# Nanobody variants against bacterial arsenate reductase

Target, bacterial arsenate reductase: MSEAEGVDVYWLPHCSTCQKAVEHLRGKGVTIRSLRDLKAQPLEHAEVEDLARKVGGAETLFSKRAMKYRKMGLHEQTLSEEDLLRLMTEEYTFITRPVVVHGDKATAGFSAKRLDALVEG

Starting nanobody, numbered sequentially rather than by an antibody scheme: EVQLVESGGGVVQPGGSLRLSCAASGFTLQDGIMSWVRQAPGKGPEWVSSIELLSGDTMYADSVKGRFTISRDNSKNTLYLQMNSLRPEDTALYYCAKDAPPDESFDRSSQGTLVTVSS

Predicted structure:
């Protein structure tokens, strides 16, 4: 197996969607080079910026499904890109899970179709 | 098949306490949001409390804050609602719901457990 064919996964181990994504990748014989626990090893701001770029934007990476989105009143606000990056750095639940990185591209959330396209392209 | 079974309801006097349980099957209480919702006779559903399972964060409706506590026990795959200082206005059918955050429609897929607070 070539290290160039592997992916890096950002997840929470007990997240069911994350588990499905890892199961899917392993079922296709994709090498998982790393599994980064977003709660245990929080991302630095630069890492969040990098993931946002690879998935196609901070809005794509940001999860409005996190309970803190409503708890903090964010659903009633207009949030800038810099606001989104800061929030995801401060609070891991705002990062859409899983994030799967292959080279200079990434997916956020689980879709077998999008994951297959990511690793095959 | 995903199922939620509530229990622990009953008749109690004002000021009393009850602990409701919501046993989950067909899925594990490991991630997402679980909520308690109540429906009083002749009224629409009212969100009561939520817990975000991975973070442990909780939210409560203003009407129950300080009196009710949401919790869960992973080993029993069960969600709980501890209700203290009960009032007649808390009389309702109580049920739990998966992925039912505040201010959203609820898809009730369980029978619930009836709580009646009266002297």
């Amino acid at each position: 197996m070539s290290e160039a064919e592997g992916v890096d996964v950002y997840w929470l181990p007990h997240c069911s969607t994350c588990q499905k994504a890892v199961e899917h990748l392993r079922g296709k014989g994709v090498t998982i080079r790393s599994l980064r626990d977003l709660k245990a090893q929080p991302l630095e701001h630069a890492e969040v910026e990098d993931l946002a770029r690879k998935v196609g934007g901070a809005e794509t990476l940001f999860s409005k499904r996190a309970m803190k989105y409503r708890k903090m009143g964010l659903h009633e606000q207009t949030l800038s890109e810099e606001d989104l990056l800061r929030l995801m750095t401060e609070e891991y639940t705002f990062i859409t899970r899983p994030v799967v990185v292959h080279g200079d591209k990434a997916t956020a959330g689980f879709s077998a179709k999008r994951l297959d396209a990511l690793v095959e392209g | 098949e995903v199922q939620l079974v509530e229990s622990g309801g009953g008749v109690v006097q004002p000021g009393g306490s009850l602990r409701l349980s919501c046993a989950a099957s067909g899925f594990t209480l490991q991630d997402g949001i679980m909520s308690w919702v109540r429906q009083a006779p002749g009224k629409g559903p009212e969100w009561v409390s939520s817990i975000e399972l991975l973070s442990g964060d909780t939210m409560y409706a203003d009407s129950v804050k300080g009196r009710f506590t949401i919790s869960r026990d992973n080993s029993k795959n069960t969600l709980y609602l501890q209700m203290n200082s009960l009032r007649p206005e808390d009389t309702a059918l109580y049920y739990c719901a998966k992925d039912a955050p505040p201010d959203e429609s609820f898809d009730r897929s369980s029978q619930g457990t009836l709580v009646t607070v009266s002297s």

Every structure and outcome here comes from computation, not from an experiment.

## 1. p.Leu54Asn and p.Thr58Glu

Binder Leu54 rests against target Leu12, His14 and Cys15, and binder Thr58 hydrogen-bonds through its backbone to target Lys71. The pair of edits improves predicted binding, and this mutant becomes the reference.

Asn54 lies against target Tyr92 and makes a backbone hydrogen bond to target Lys39, while Glu58 keeps the Lys71 bond. Binder Asp31 trades its hydrogen bonds to target Ser16 for contact with target His14 and a salt bridge with target Arg97. Binder Gln30 now bonds to the His14 side chain instead of its backbone. The rearrangement around position 54 may explain the gain, but neither edit is tested alone.

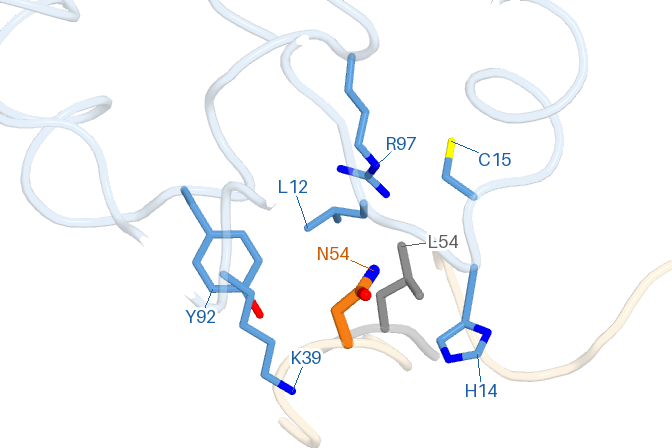
The p.Leu54Asn site, with the old side chain gray, the new one orange, and target Leu12, His14, Cys15, Lys39, Tyr92 and Arg97 blue. Here and below, any dashes link polar atoms that lie close in one sampled model; the description keeps to bonds found in a majority of the models.

## 2. p.Asp31Asn and p.Ile33Arg

Binder Asp31 touches target His14 and Cys15 and pairs with target Arg97, while binder Ile33 leans on target Met67. Predicted binding after these edits is far weaker.

The mutant has no reliable placement on the target. Losing a salt bridge could contribute, as could putting a long, charged side chain against the nonpolar Met67.

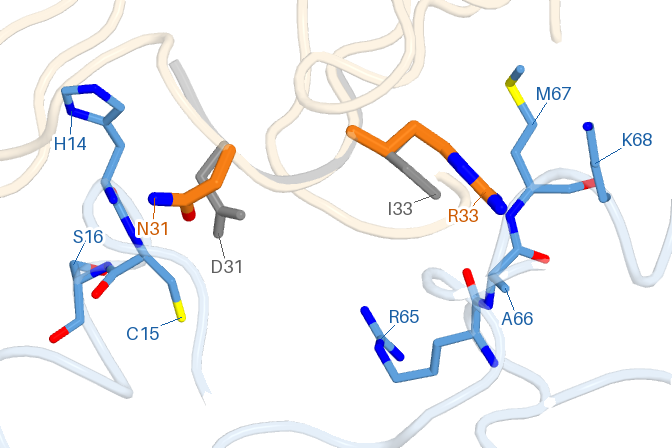
Edits p.Asp31Asn and p.Ile33Arg, overlaid on the reference pose near target His14, Cys15, Arg65 and Met67.

## 3. p.Met59Asp and p.Asp99Tyr

Binder Met59 lies across target Met67, Arg70 and Lys71, and the backbone of binder Asp99 hydrogen-bonds to target Arg65. With these edits, modelled binding suffers badly.

The new contacts are uncertain. Aspartate is probably too short and polar to cover this helix as methionine does, despite the positive charges nearby, though the bulky Tyr99 may also be responsible.

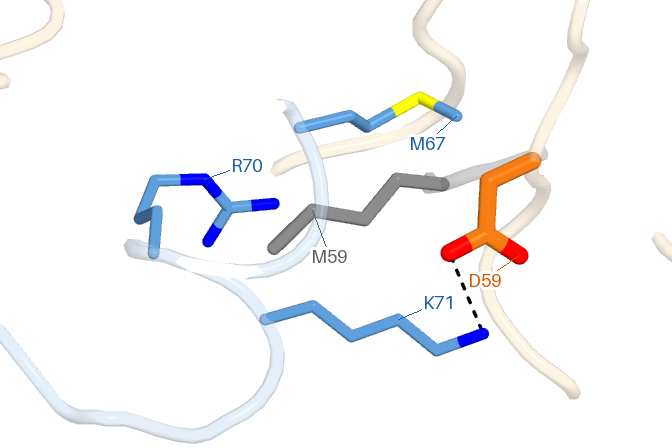
Edit p.Met59Asp beside target Met67, Arg70 and Lys71.

## 4. p.Gly32Leu

Binder Gly32 only grazes target Arg97. Replacing it with leucine greatly weakens predicted binding.

No dependable complex emerges. This single edit shows that a residue with little contact can still matter: glycine may allow a close approach, or a loop shape, that leucine cannot.

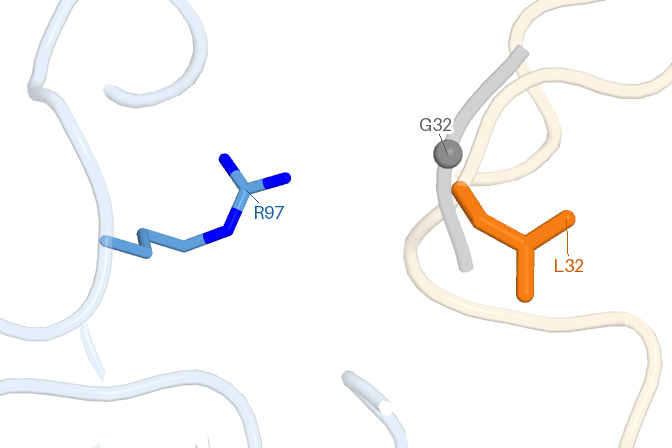
Edit p.Gly32Leu beside target Arg97.

## 5. p.Met59Phe and p.Asp103Asn

Binder Met59 covers target Met67, Arg70 and Lys71, while binder Asp103 sits against Arg70 in a salt bridge. Computed binding after the two edits is much weaker.

The binder's position is unresolved. A rigid ring may fit the helix less well than flexible methionine, but that cannot be separated from the loss of charge at position 103.

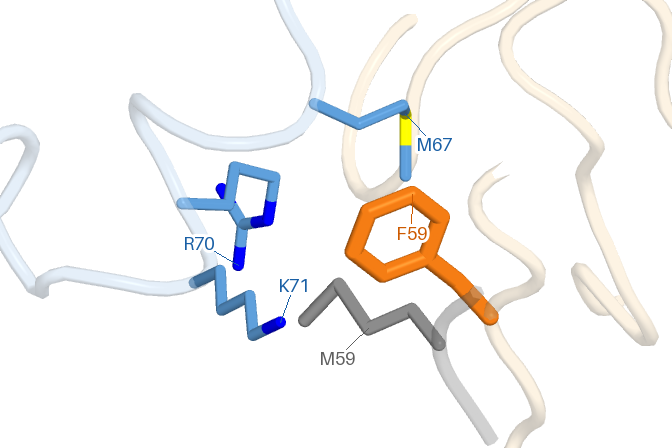
Edit p.Met59Phe with target Met67, Arg70 and Lys71.

## 6. p.Gln30Asp and p.Glu58Thr

Binder Gln30 touches and hydrogen-bonds to target His14, and binder Glu58 has a backbone bond to target Lys71. Under these edits, predicted binding suffers heavily.

There are no trustworthy contacts to read. Threonine made the same backbone bond in the starting design, so suspicion leans toward Asp30, which may be too short to lie against His14. The pairing leaves that unproven.

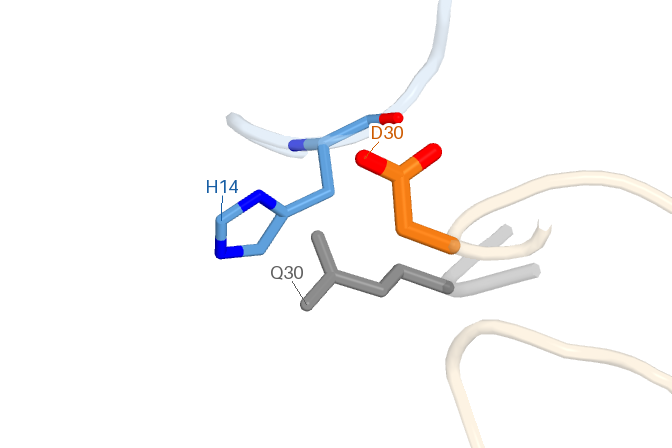
Edit p.Gln30Asp beside target His14.

## 7. p.Asp103Gly

Binder Asp103 presses against target Arg70 and pairs with its charge. The edit improves modelled binding, and this mutant becomes the reference.

Gly103 hardly reaches Arg70, but neighbouring binder Pro102 now settles on target Met67 and hydrogen-bonds to Arg70 through its backbone. Glycine's flexibility probably lets the loop seat itself better, which appears to outweigh the lost salt bridge.

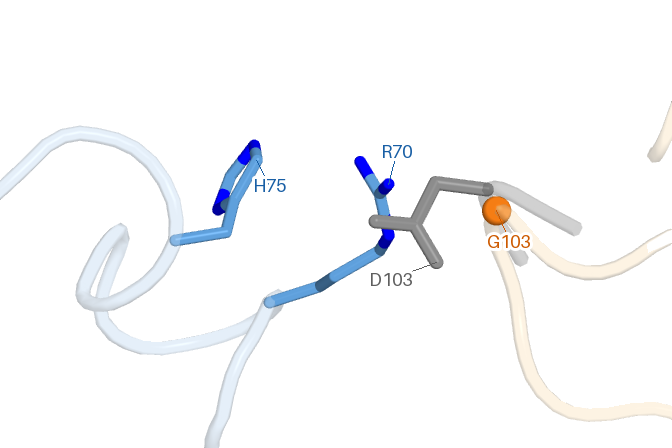
Edit p.Asp103Gly with target Arg70 and His75.

## 8. p.Glu52Asp

Binder Glu52 contacts target Met67 and Thr93. Binding after this edit is predicted to be weaker.

Asp52 keeps Met67 but loses Thr93. The charge is unchanged and the side chain is one methylene shorter, so reach is the likely reason.

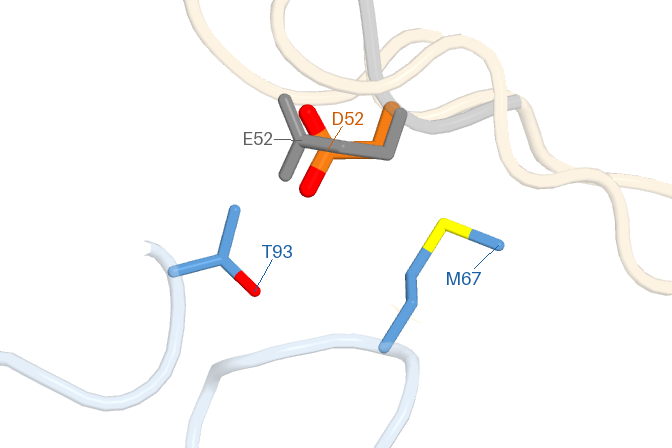
Edit p.Glu52Asp with target Met67 and Thr93.

## 9. p.Pro102Glu

Binder Pro102 rests on target Met67, with its backbone bonded to target Arg70. With glutamate here, computed binding suffers severely.

Glu102 forms a salt bridge with Arg70 but keeps neither of proline's interactions. Target Arg65 also loses its contact with binder Pro101 and its salt bridge with binder Glu104. Proline's ring probably holds the loop in a shape that serves its neighbours too, and a new charge pair seems a poor substitute.

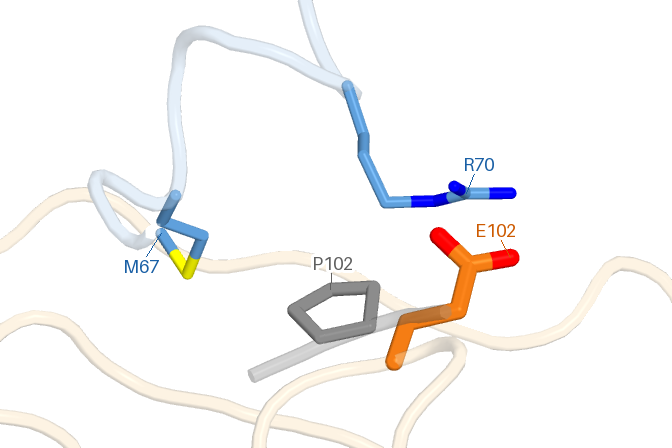
Edit p.Pro102Glu with target Met67 and Arg70.

## 10. p.Asp31Ser and p.Glu52Asp

Binder Asp31 meets target His14, Cys15 and Arg97, and binder Glu52 spans target Met67 and Thr93. Together the edits weaken predicted binding.

Ser31 still touches His14 and Cys15 but lacks the Arg97 salt bridge, and Asp52 again misses Thr93. Since p.Glu52Asp is unfavorable by itself, the serine may add little harm.

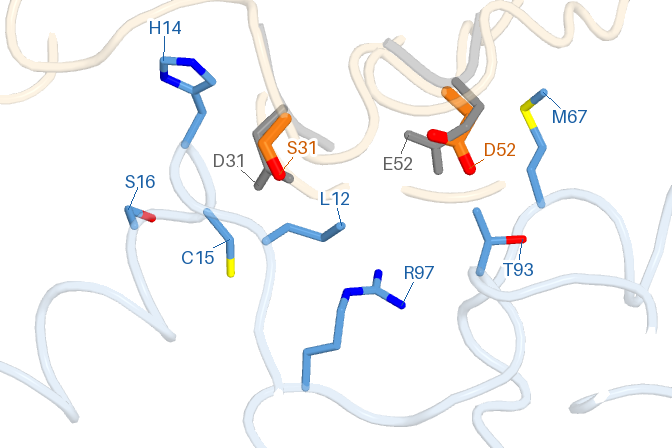
Edits p.Asp31Ser and p.Glu52Asp among target His14, Cys15, Met67, Thr93 and Arg97.

## 11. p.Asn54Met and p.Pro102Phe

Binder Asn54 touches target Leu12 and Tyr92 and has a backbone bond to target Lys39, while binder Pro102 engages target Met67 and Arg70. Modelled binding after these edits is far weaker.

The mutant cannot be placed with confidence. Losing proline's constraint would fit mutant 9, though replacing the compact, polar Asn54 may cost something too.

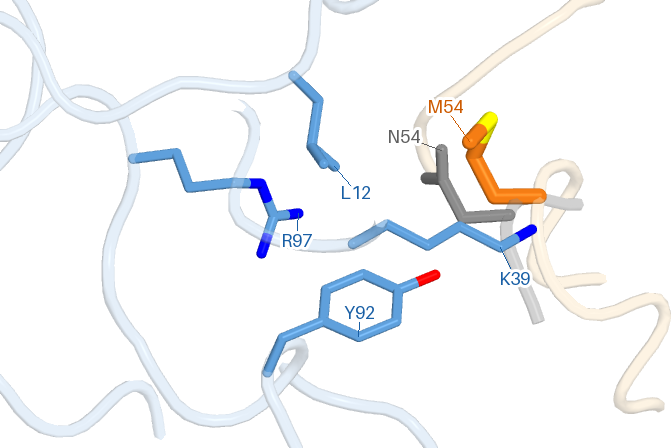
Edit p.Asn54Met with target Leu12, Lys39, Tyr92 and Arg97.

## 12. p.Asp31Ser and p.Gly103Asp

Binder Asp31 lies against target His14 and Cys15 and pairs with target Arg97, whereas binder Gly103 just brushes target Arg70. With this combination, predicted binding suffers greatly.

No reliable arrangement results. Restoring Asp103 presumably undoes the gain of mutant 7, but each new residue has appeared before in a design with a defined interface, so contacts do not explain the size of the drop.

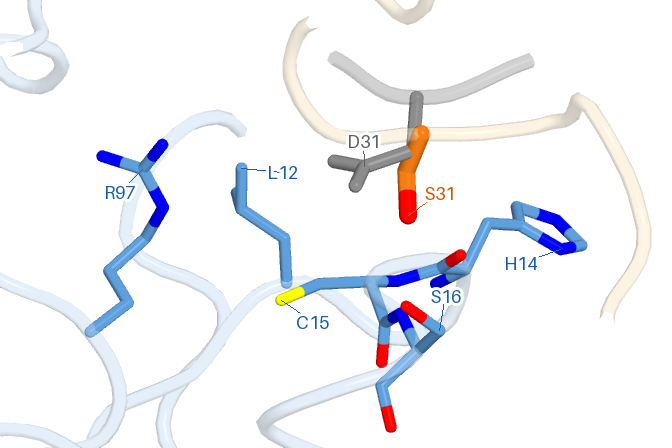
Edit p.Asp31Ser with target Leu12, His14, Cys15, Ser16 and Arg97.

## 13. p.Gln30Asp and p.Pro102Ala

Binder Gln30 hydrogen-bonds to target His14, and binder Pro102 contacts target Met67 and Arg70. These edits sharply weaken computed binding.

The interface is too uncertain to describe. Both Asp30 and the removal of proline recur from earlier unfavorable mutants, so shorter reach toward His14 and a looser loop are each plausible causes.

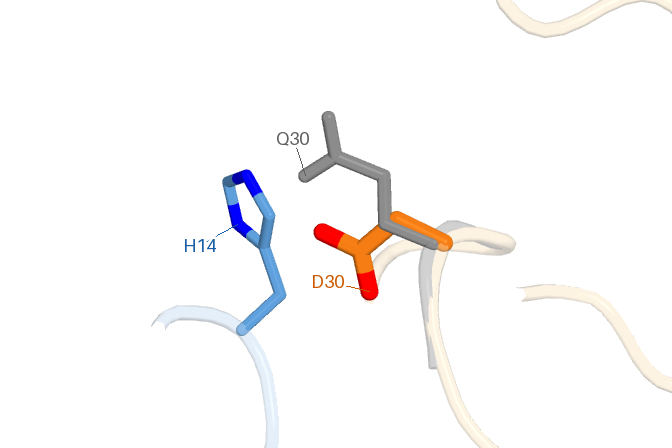
Edit p.Gln30Asp, overlaid on the reference pose beside target His14.

## 14. p.Ile33Tyr and p.Asp57Asn

Binder Ile33 touches target Met67. Binder Asp57 forms a salt bridge with target Lys68 but also sits near the like charge of target Glu91. Binding after these edits is expected to be much weaker.

No clear binding mode appears. Any relief from repulsion seems outweighed by the lost salt bridge, by tyrosine crowding Met67, or by both.

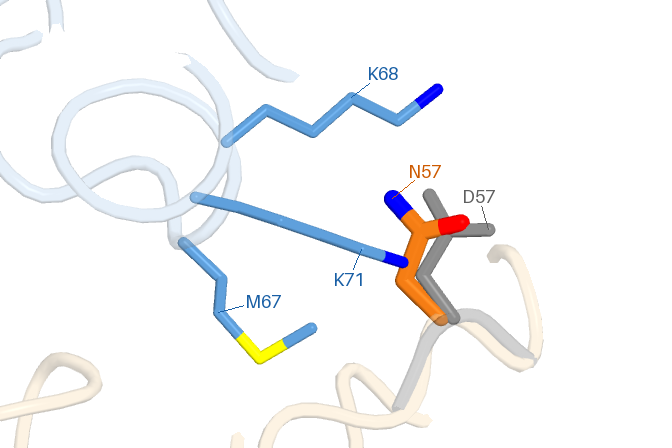
Edit p.Asp57Asn, overlaid on the reference pose with target Met67, Lys68 and Lys71.

## 15. p.Gly32Tyr and p.Gly103Trp

Binder Gly32 and Gly103 make only glancing contact with target Arg97 and Arg70, respectively. With aromatic residues at both positions, modelled binding suffers badly.

The complex is poorly defined. Mutants 4 and 7 each favor glycine at one of these sites, so either ring could obstruct the fit or restrict its loop.

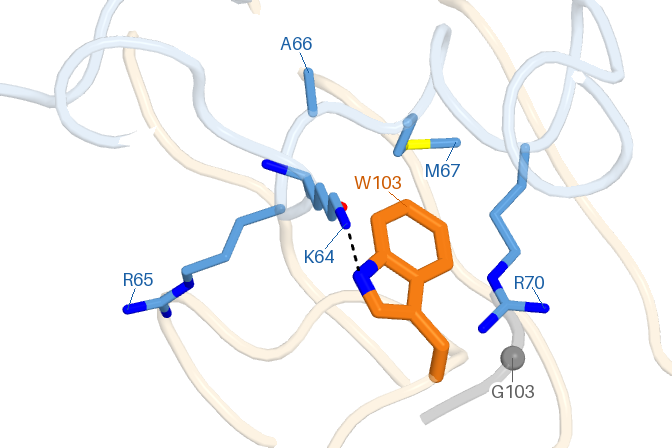
Edit p.Gly103Trp with target Lys64, Arg65, Ala66, Met67 and Arg70.

## 16. p.Gln30Tyr and p.Asp31Val

Binder Gln30 touches and hydrogen-bonds to target His14, while binder Asp31 contacts target His14 and Cys15 and pairs with target Arg97. The two edits improve predicted binding, and this mutant becomes the reference.

Tyr30 lies against His14 without the hydrogen bond. Val31 gives up the salt bridge but touches target Leu12 as well as His14 and Cys15. Elsewhere, binder Glu52 gains a hydrogen bond to the backbone of target Met67, and binder Asn54 exchanges its packing against target Tyr92 for backbone and side-chain hydrogen bonds. More nonpolar surface probably suits this patch and lets the binder settle, although neither edit can be credited alone.

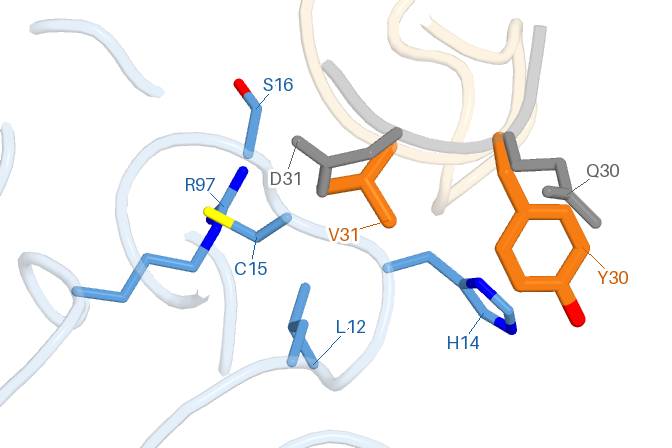
Edits p.Gln30Tyr and p.Asp31Val with target Leu12, His14, Cys15, Ser16 and Arg97.

## What the predictions favor

Mutant 16 is the best design overall, carrying p.Gln30Tyr, p.Asp31Val, p.Leu54Asn, p.Thr58Glu and p.Asp103Gly. Its predicted binding is far better than the starting design's, and its interface is modelled with moderate confidence.

Final sequence: EVQLVESGGGVVQPGGSLRLSCAASGFTLYVGIMSWVRQAPGKGPEWVSSIELNSGDEMYADSVKGRFTISRDNSKNTLYLQMNSLRPEDTALYYCAKDAPPGESFDRSSQGTLVTVSS

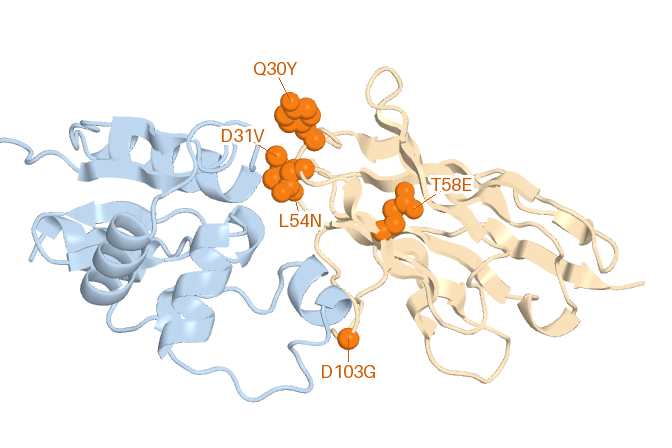
The whole final complex, with the target pale blue, the binder pale orange, and side chains that differ from the start as orange spheres.

The predictions favor a binder that covers two patches. Around target Met67, they favor nonpolar side chains, namely binder Ile33, Met59 and Pro102, plus a glutamate at binder position 52 long enough to reach target Thr93. At target Leu12, His14 and Cys15, they favor the binder's aromatic Tyr30 paired with the small, hydrophobic Val31.

Polar contacts surround these patches. Binder Asn54 bonds to target Lys39 and Tyr92, binder Asp57 pairs with target Lys68 and Lys71, and binder position 58 holds Lys71 through its backbone. Binder Asp99, Pro101 and Glu104 meet target Arg65 through a backbone bond, packing and a salt bridge, respectively.

The clearest advice comes from single edits: keep glycine at binder positions 32 and 103, keep proline at 102, and avoid shortening Glu52. Aspartate at binder position 30, large residues at 33, a neutral residue at 57, and aspartate or phenylalanine at 59 also look unfavorable, but appear only in paired edits. Although this target surface is rich in positive charge, the predictions favor close packing and a well-seated loop over salt bridges made at their expense.